Engineer: The target is dihydrofolate reductase from an unclassified Paenibacillus.

Target sequence: MITMIACMDRDRLIGRGNDLPWKLPEDMSYFKERTMGKTVLMGRKTFESFGSRPLKNRRNVILTRDAGFTPEGAETVHSLDEALQLEPAGEELMVIGGEQIYELLLPHADCLLLTEIDASFGGGDAFFPSFREEEWRLADSYPGKGDEKLGVAYRFNRYERVKD

Starting minibinder sequence: MTFKEAFLKVRDEVDFLSEEVLKKYIAELLSDPNPKESVREHFKEMGLSRELAEELIEAYEKEKAAQ

In silico complex, binder last:
């Protein structure tokens, strides 16, 4: 099962340079809980945003065309086909970004875990791909606690691919 | 204790945040009207004990004072 997990604003913003206009502790905990003990697939830029440090207690895999890239504590794959072979039997392959990796894996994803912020921050350079509502069913949705500092509401949404 | 040393003690709790991002996050929280409450709320949500949160703040302020 391939699951994509992201936090995005109303305009699907997921990145702005090397940082984000929000830091949501509840979403940070949600991400940790949903990825813990699983294989996580990411692009090189996303790995670098973590300080070039693997996420603990998860199998870290970086999708990159650079055959000379040998990160300590993480694995590399070099094609979509190699990435798709990572899907563990009975387990989730967690796709954790960035934009290019989400775009590449979206046609193969079974589930989207999207923390959706009810605000538009602007100034972004990375976005979650648009997806068709007829292809995805909102299977679960619950409100986050909100954030008084930012003055925003957000929801934890789970989408499942509609199967014929 | 250096900020790096304090960061290494909380790596599991702050998960994907790099040392640099965590330092910026602390600076933002300390600029709030009620900085102690803001730090307590946000770090508690991430699973940090009050003691570890205080060590991070002390390390941050010590490093800032040396600049």
């Amino acid at each position: 099962m391939i699951t994509m997990i992201a936090c995005m604003d109303r305009d699907r913003l997921i990145g702005r340079g090397n940082d984000l206009p929000w830091k949501l502790p509840e979403d940070m905990s949600y991400f940790k809980e949903r990825t813990m003990g699983k294989t996580v697939l990411m692009g090189r830029k996303t790995f670098e945003s973590f300080g070039s440090r693997p996420l603990k207690n998860r199998r870290n895999v970086i999708l990159t065309r650079d055959a000379g890239f040998t990160p300590e504590g993480a694995e590399t794959v070099h094609s979509l086909d190699e990435a798709l072979q990572l899907e563990p039997a009975g387990e989730e392959l967690m796709v954790i970004g960035g934009e290019q990796i989400y775009e590449l894996l979206l046609p193969h994803a079974d589930c989207l875990l999207l923390t959706e912020i009810d605000a538009s921050f602007g100034g972004g350079d990375a976005f979650f791909p648009s997806f068709r509502e007829e292809e995805w069913r909102l299977a679960d949705s619950y409100p986050g606690k909100g954030d008084e500092k930012l003055g925003v509401a957000y929801r934890f949404n789970r989408y499942e691919r509609v199967k014929d | 204790m250096t900020f790096k040393e304090a960061f290494l003690k909380v790596r599991d709790e702050v998960d994907f945040l790099s040392e640099e991002v965590l330092k910026k996050y602390i600076a933002e929280l300390l600029s709030d009207p009620n900085p102690k409450e803001s730090v307590r709320e946000h770090f508690k949500e991430m699973g940090l004990s009050r003691e570890l949160a205080e060590e991070l703040i002390e390390a941050y302020e010590k490093e800032k004072a040396a600049q």

Analyst: All structures and outcomes here are computed predictions, with no experimental confirmation.

Engineer: The first trial changes binder Arg11 to Gln and Phe16 to Leu. What happens?

Analyst: It scores far below the starting design. Arg11, in helix 1, rests against target Arg53 despite their shared positive charge, while Phe16, in the following loop, covers a hydrophobic patch of target Met28, Phe31 and Phe50. The smaller leucine may cover that patch poorly, but the variant has no reliable modelled placement, and neither swap is tested alone.

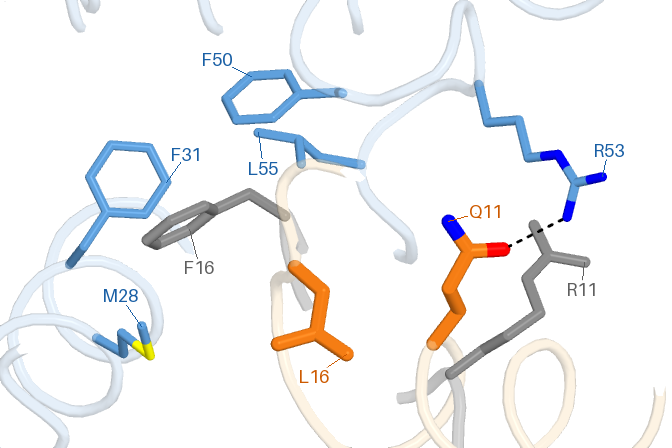
Binder Phe16 to Leu and Arg11 to Gln, with old side chains gray, new ones orange, and target Met28, Phe31, Phe50 and Arg53 blue. These views use one predicted model apiece and draw its polar contacts as dashes; the discussion ignores those that don't recur across predictions.

Engineer: What about binder Glu13 to Leu, Glu28 to Asp and Met46 to Phe?

Analyst: Predicted affinity is much lower. Originally, Glu13 only grazes target Lys32, Glu28 in helix 2 engages target Lys23 and Lys149, and Met46 in helix 3 lies against target Pro25 and Met28. A shorter acid could lose reach and a rigid ring could crowd the surface, though the new complex is too uncertain to tell.

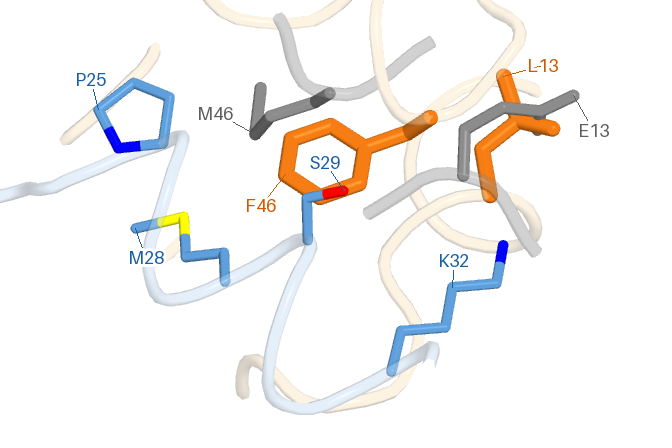
Binder Met46 to Phe and Glu13 to Leu, with target Pro25, Met28, Ser29 and Lys32.

Engineer: And binder Tyr25 to Ile with Glu45 to Leu?

Analyst: That comes out behind the start in the prediction. Tyr25 in helix 2 leans on target Lys23. Glu45 in helix 3 touches target Pro25, Glu26 and Ser29 and forms a salt bridge with target Lys145. Leucine cannot supply that charge pairing, which may matter, but the variant's contacts cannot be assigned with confidence.

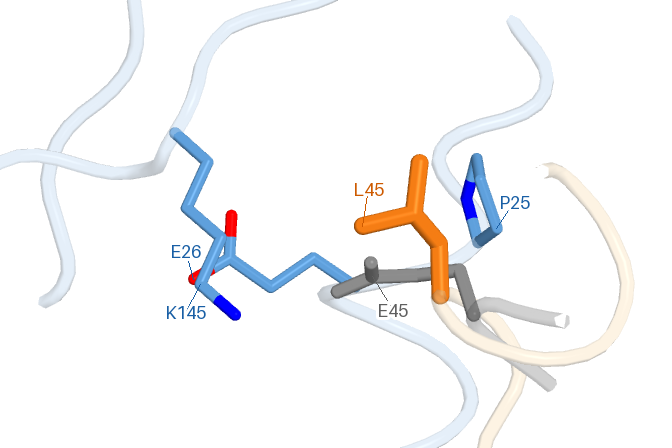
Binder Glu45 to Leu, with target Pro25, Glu26 and Lys145.

Engineer: How do binder Asp15 to Leu and Phe16 to Leu fare?

Analyst: They score far below the start, with no dependable bound arrangement. The loop gives up both the acid that pairs with target Arg58 and the ring on the hydrophobic patch. Leu16 now appears in two large setbacks, which makes it suspect without isolating it.

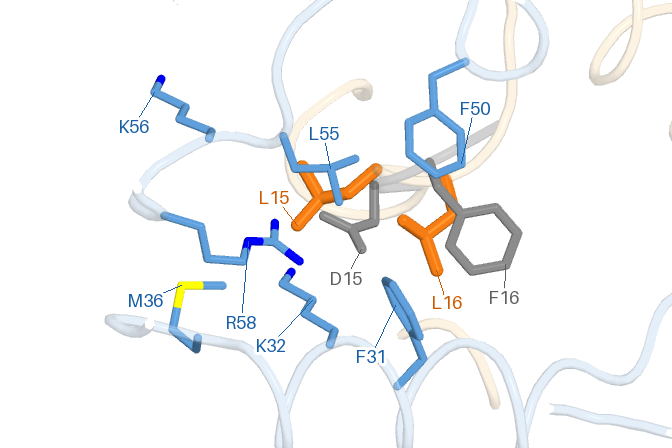
Binder Asp15 to Leu and Phe16 to Leu, laid onto the earlier design's pose, with target Phe31, Lys32, Phe50 and Arg58.

Engineer: What follows from binder Arg11 to Tyr and Phe16 to Met?

Analyst: The pair comes out ahead in the prediction and becomes the incumbent. Tyr11 still lies against target Arg53, but adds hydrogen bonds and removes the like charge, a plausible source of the gain. Flexible Met16 retains contact with target Met28, Phe31 and Phe50. Elsewhere, binder Val14 gains a backbone hydrogen bond to target Arg53, while binder Glu28 loses its bonds to target Lys23 and Lys149.

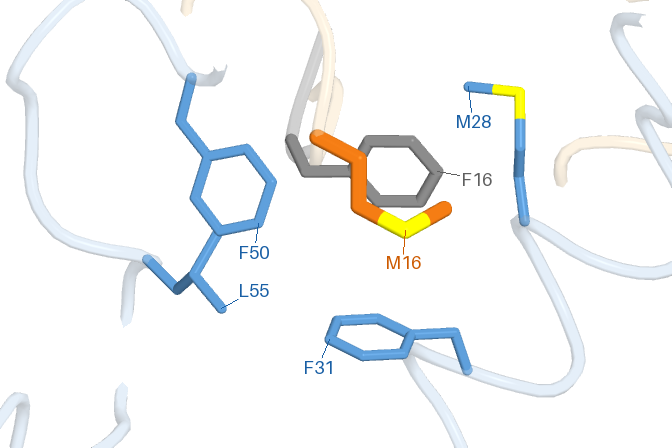
Binder Phe16 to Met, with target Met28, Phe31, Phe50 and Leu55.

Engineer: On that incumbent, what do binder Leu17 to His and Glu28 to Arg do?

Analyst: They are computed to be strongly unfavorable. Loop residue Leu17 rests on target Met28 and makes a backbone hydrogen bond with target Arg53, whereas Glu28 now only skims target Lys149. Polar histidine may suit the methionine surface poorly, though no trustworthy placement is available to support that.

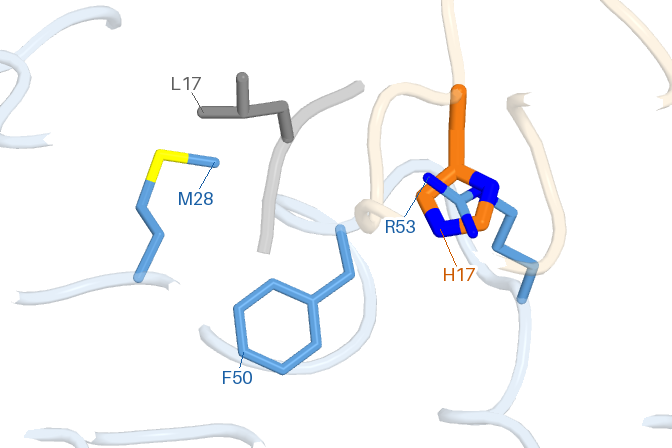
Binder Leu17 to His, laid onto the earlier design's pose, with target Met28, Phe50 and Arg53.

Engineer: How about binder Glu13 to Lys and Leu17 to Val?

Analyst: This trial scores below the incumbent. Reversing the charge at position 13 removes a salt bridge to target Lys56 and a backbone hydrogen bond to target Lys32. The shorter Val17 keeps the backbone bond to target Arg53 but no longer reaches target Met28. New polar contacts elsewhere apparently do not compensate.

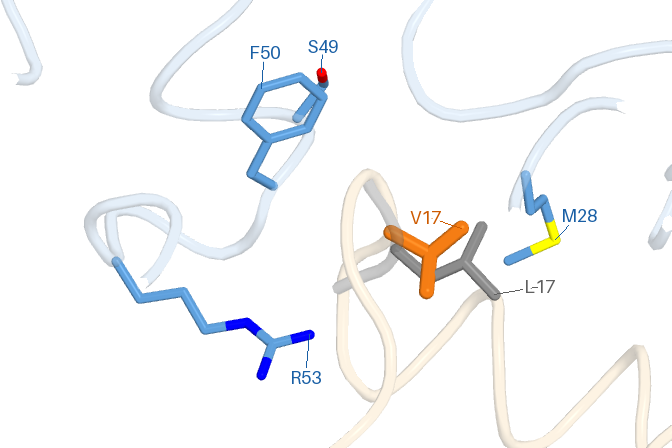
Binder Leu17 to Val, with target Met28, Ser49, Phe50 and Arg53.

Engineer: And binder Leu17 to Tyr with Tyr25 to Glu?

Analyst: Predicted affinity is lower. Tyr17 preserves leucine's contacts with target Met28 and Arg53, and Glu25 exchanges packing against target Lys23 for a salt bridge. An exposed charge pair may be worth less than a ring lying along the lysine, but the contacts do not clearly explain the drop.

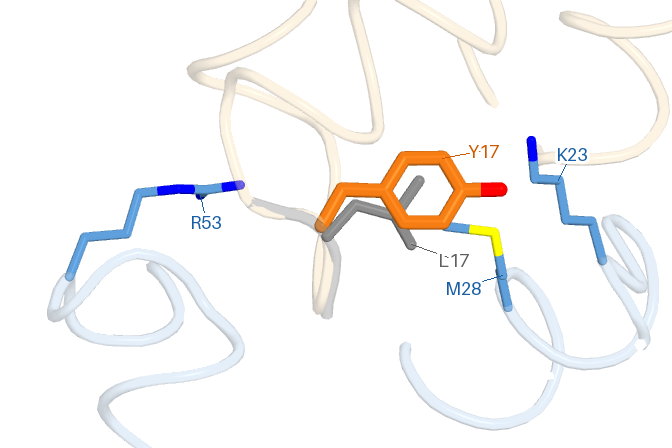
Binder Leu17 to Tyr, with target Lys23, Met28 and Arg53.

Engineer: What happens with binder Tyr11 to Trp and Val14 to Ala?

Analyst: The variant falls far behind in the prediction. Both positions keep their backbone hydrogen bonds to target Arg53, and Trp11 still lies against it, but tyrosine's additional hydrogen bond disappears. The missing hydroxyl may matter, or the smaller Ala14 may support the loop less well.

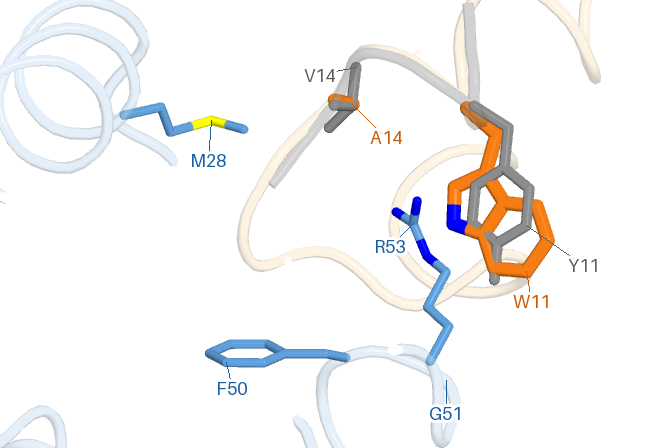
Binder Tyr11 to Trp and Val14 to Ala, with target Met28, Phe50, Gly51 and Arg53.

Engineer: What about binder Lys24 to Arg, His42 to Met and Glu45 to Tyr?

Analyst: Together they score below the incumbent. Arg24 in helix 2 turns a glancing contact with target Asp19 into a salt bridge. In helix 3, Met42 sits more fully on target Pro25, and Tyr45 keeps that proline contact while reaching target Lys145. These apparent gains leave the result unexplained.

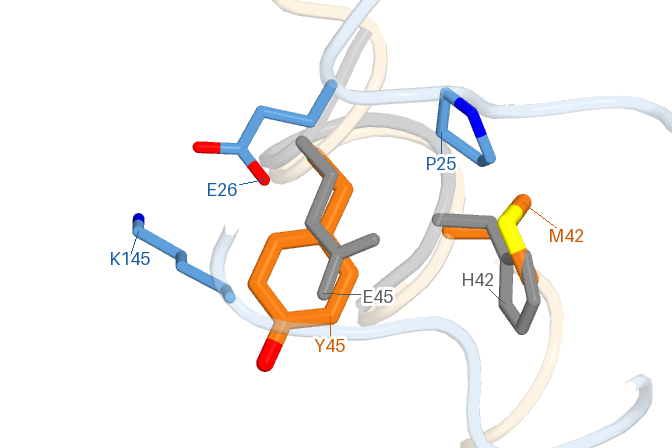
Binder Glu45 to Tyr and His42 to Met, with target Pro25, Glu26 and Lys145.

Engineer: And binder Tyr11 to Val, Leu17 to Ile and Gly47 to Gln?

Analyst: The combination is computed to be unfavorable. Val11 lacks tyrosine's extra hydrogen bond to target Arg53, Ile17 keeps leucine's contacts, and binder Met16 loses touch with target Phe50. Gln47, in a loop, adds packing against target Ser29 and a hydrogen bond to target Glu33, which seemingly cannot offset those losses.

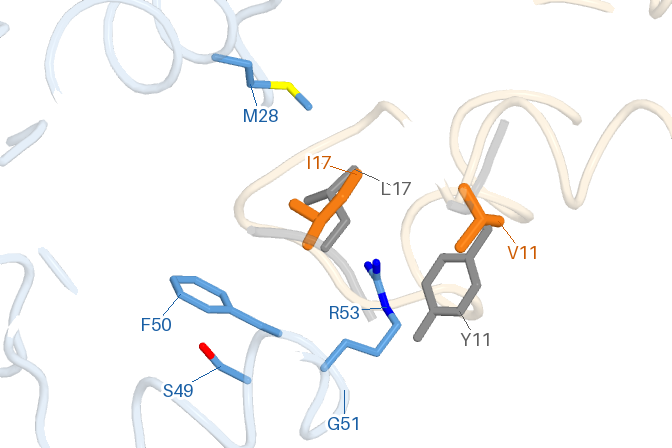
Binder Leu17 to Ile and Tyr11 to Val, with target Met28, Phe50 and Arg53.

Engineer: How do binder Asp15 to Glu and Glu45 to Asp fare?

Analyst: Predicted affinity is higher, and both swaps join the incumbent. The longer Glu15 keeps its contact with target Leu55 and salt bridge to target Arg58, trading packing on target Lys32 for a hydrogen bond to the backbone of target Lys56. The shorter Asp45 stays on target Pro25 and restores the starting design's bonds to target Lys145 and Ser29. Binder Ser18 also gains a hydrogen bond to target Ser49. With charge unchanged, better reach is a likely reason, though the swaps share the credit.

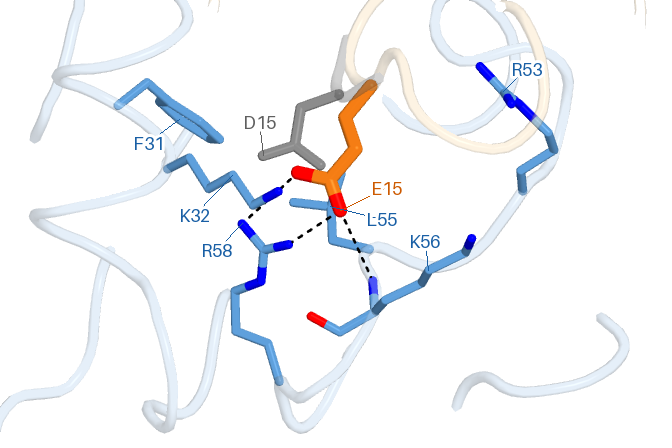
Binder Asp15 to Glu, with target Lys32, Leu55, Lys56 and Arg58.

Engineer: What do binder Lys24 to Glu and Asp32 to Ser do?

Analyst: They score far below the new incumbent. Glu24 puts a like charge beside target Asp19, where lysine makes a salt bridge, and loop residue Ser32 gives up the bridge to target Lys149. Neighbouring binder residues pick up that lysine, but hydrogen bonds to target Arg53 and Lys56 vanish. Poorer charge matching may unsettle the wider interface.

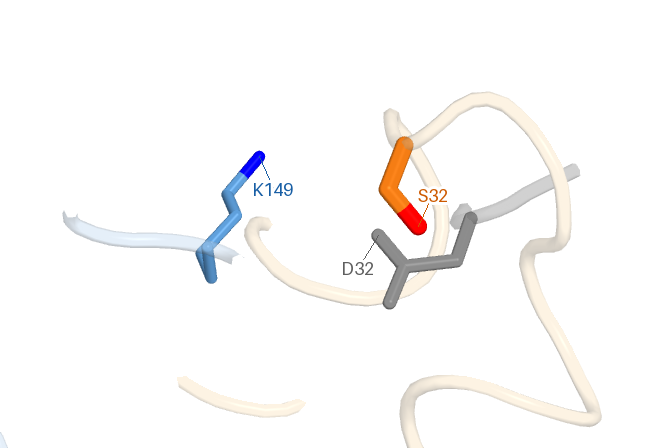
Binder Asp32 to Ser, with target Lys149.

Engineer: How about binder Tyr11 to Glu and Asp12 to Asn?

Analyst: Predicted affinity is far lower. An acid might seem a natural partner for target Arg53, yet Glu11 hardly meets it, losing tyrosine's packing and hydrogen bonds. Neutral Asn12 still touches target Lys56 and gains a backbone hydrogen bond to target Lys32, but forfeits aspartate's salt bridge. Binder Val14 and Ser18 lose backbone bonds too, suggesting that the loop shifts.

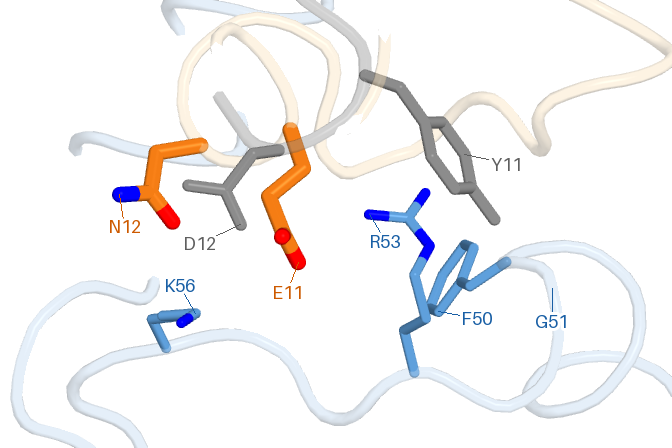
Binder Tyr11 to Glu and Asp12 to Asn, with target Phe50, Gly51, Arg53 and Lys56.

Engineer: And binder Glu15 to Asp with Ser18 to Pro?

Analyst: This comes out behind in the prediction. Asp15 still pairs with target Arg58 but no longer bonds to the backbone of target Lys56. Pro18 loses the loop's backbone-to-backbone hydrogen bond with target Ser49, perhaps because proline has no amide hydrogen and restricts the chain's shape. Either loss could contribute.

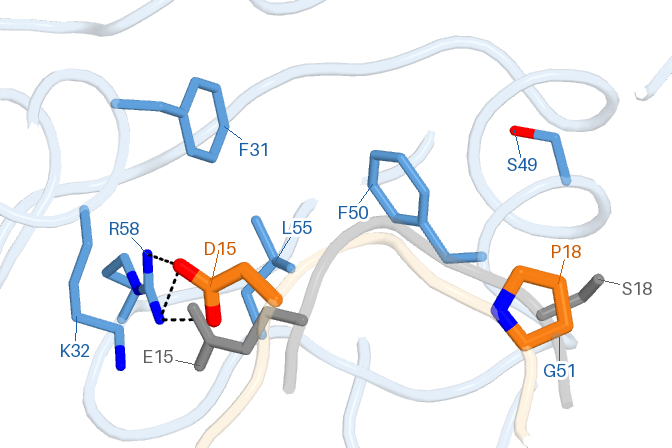
Binder Glu15 to Asp and Ser18 to Pro, with target Ser49, Phe50, Leu55 and Arg58.

Engineer: What happens with binder Thr2 to Ser, Glu28 to Arg and His42 to Val?

Analyst: The variant scores above the incumbent and replaces it, although the contacts do not show why. Position 2 has no consistent target contact with either residue, Val42 rests on target Pro25 as histidine does, and Arg28 brings a like charge near target Lys149. Since Arg28 is tolerated here, Leu17 to His looks the likelier cause of their earlier joint setback, though the backgrounds differ.

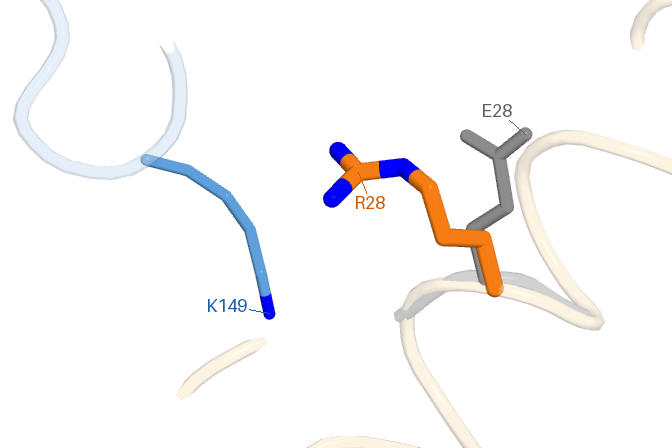
Binder Glu28 to Arg, with target Lys149.

Engineer: What about binder Met16 to His and Arg28 to Ala?

Analyst: That pair is computed to be unfavorable. His16 keeps target Met28 and Phe50 but loses Phe31, and binder Leu17 slips off target Lys23. Ala28 removes the like charge near target Lys149 and scarcely contacts it. A polar ring on the hydrophobic patch is a plausible cost, but it is not isolated.

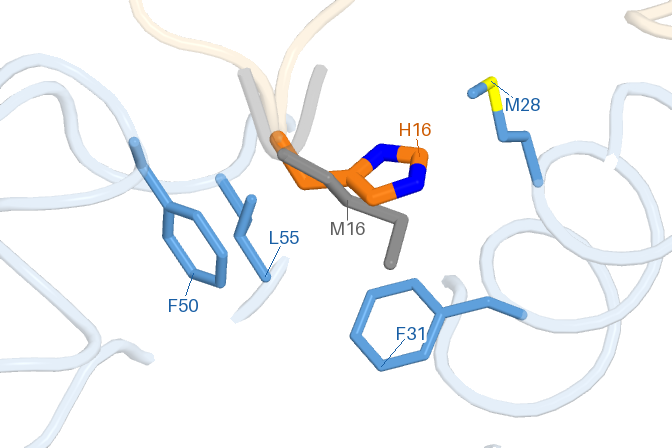
Binder Met16 to His, with target Met28, Phe31, Phe50 and Leu55.

Engineer: Which design is best overall?

Analyst: The incumbent carrying Thr2 to Ser, Arg11 to Tyr, Asp15 to Glu, Phe16 to Met, Glu28 to Arg, His42 to Val and Glu45 to Asp. It scores far above the start, and its interface is predicted with confidence.

Final sequence: MSFKEAFLKVYDEVEMLSEEVLKKYIARLLSDPNPKESVREVFKDMGLSRELAEELIEAYEKEKAAQ

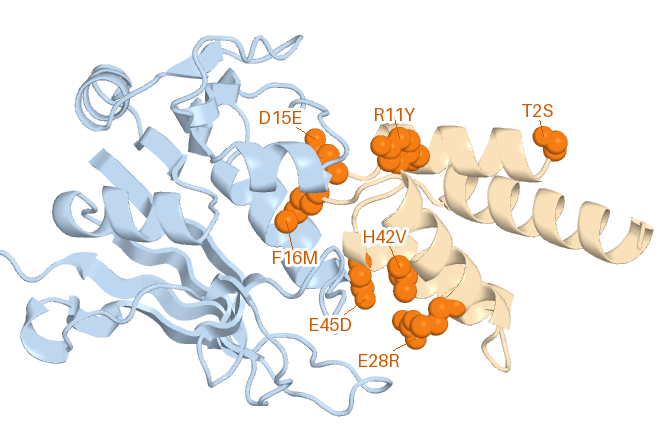
The final complex, with the target pale blue, the binder pale orange and side chains that differ from the start as orange spheres.

Engineer: So what does this target want from a binder?

Analyst: The predictions favor an interface built around the end of helix 1 and the following loop. Binder position 11 does best with tyrosine, which both lies against target Arg53 and hydrogen bonds to it. Hydrophobic Met16 and Leu17 suit the patch of target Met28, Phe31 and Phe50, flanked by backbone bonds from binder Val14 and Ser18.

They also favor acids facing the target's basic residues: binder Asp12 with target Lys56, Glu15 with target Arg58, Asp32 with target Lys149 and Asp45 with target Lys145. Binder Tyr25 supplies packing against target Lys23, and nonpolar binder Val42 and Met46 cover target Pro25.

Designs score lower when they remove those acids, replace binder Tyr11 or Leu17, or put leucine or histidine at binder position 16, proline at 18 or an acid at 24. Because every swap comes with others, these preferences remain inferences, and added contacts alone do not ensure higher predicted affinity.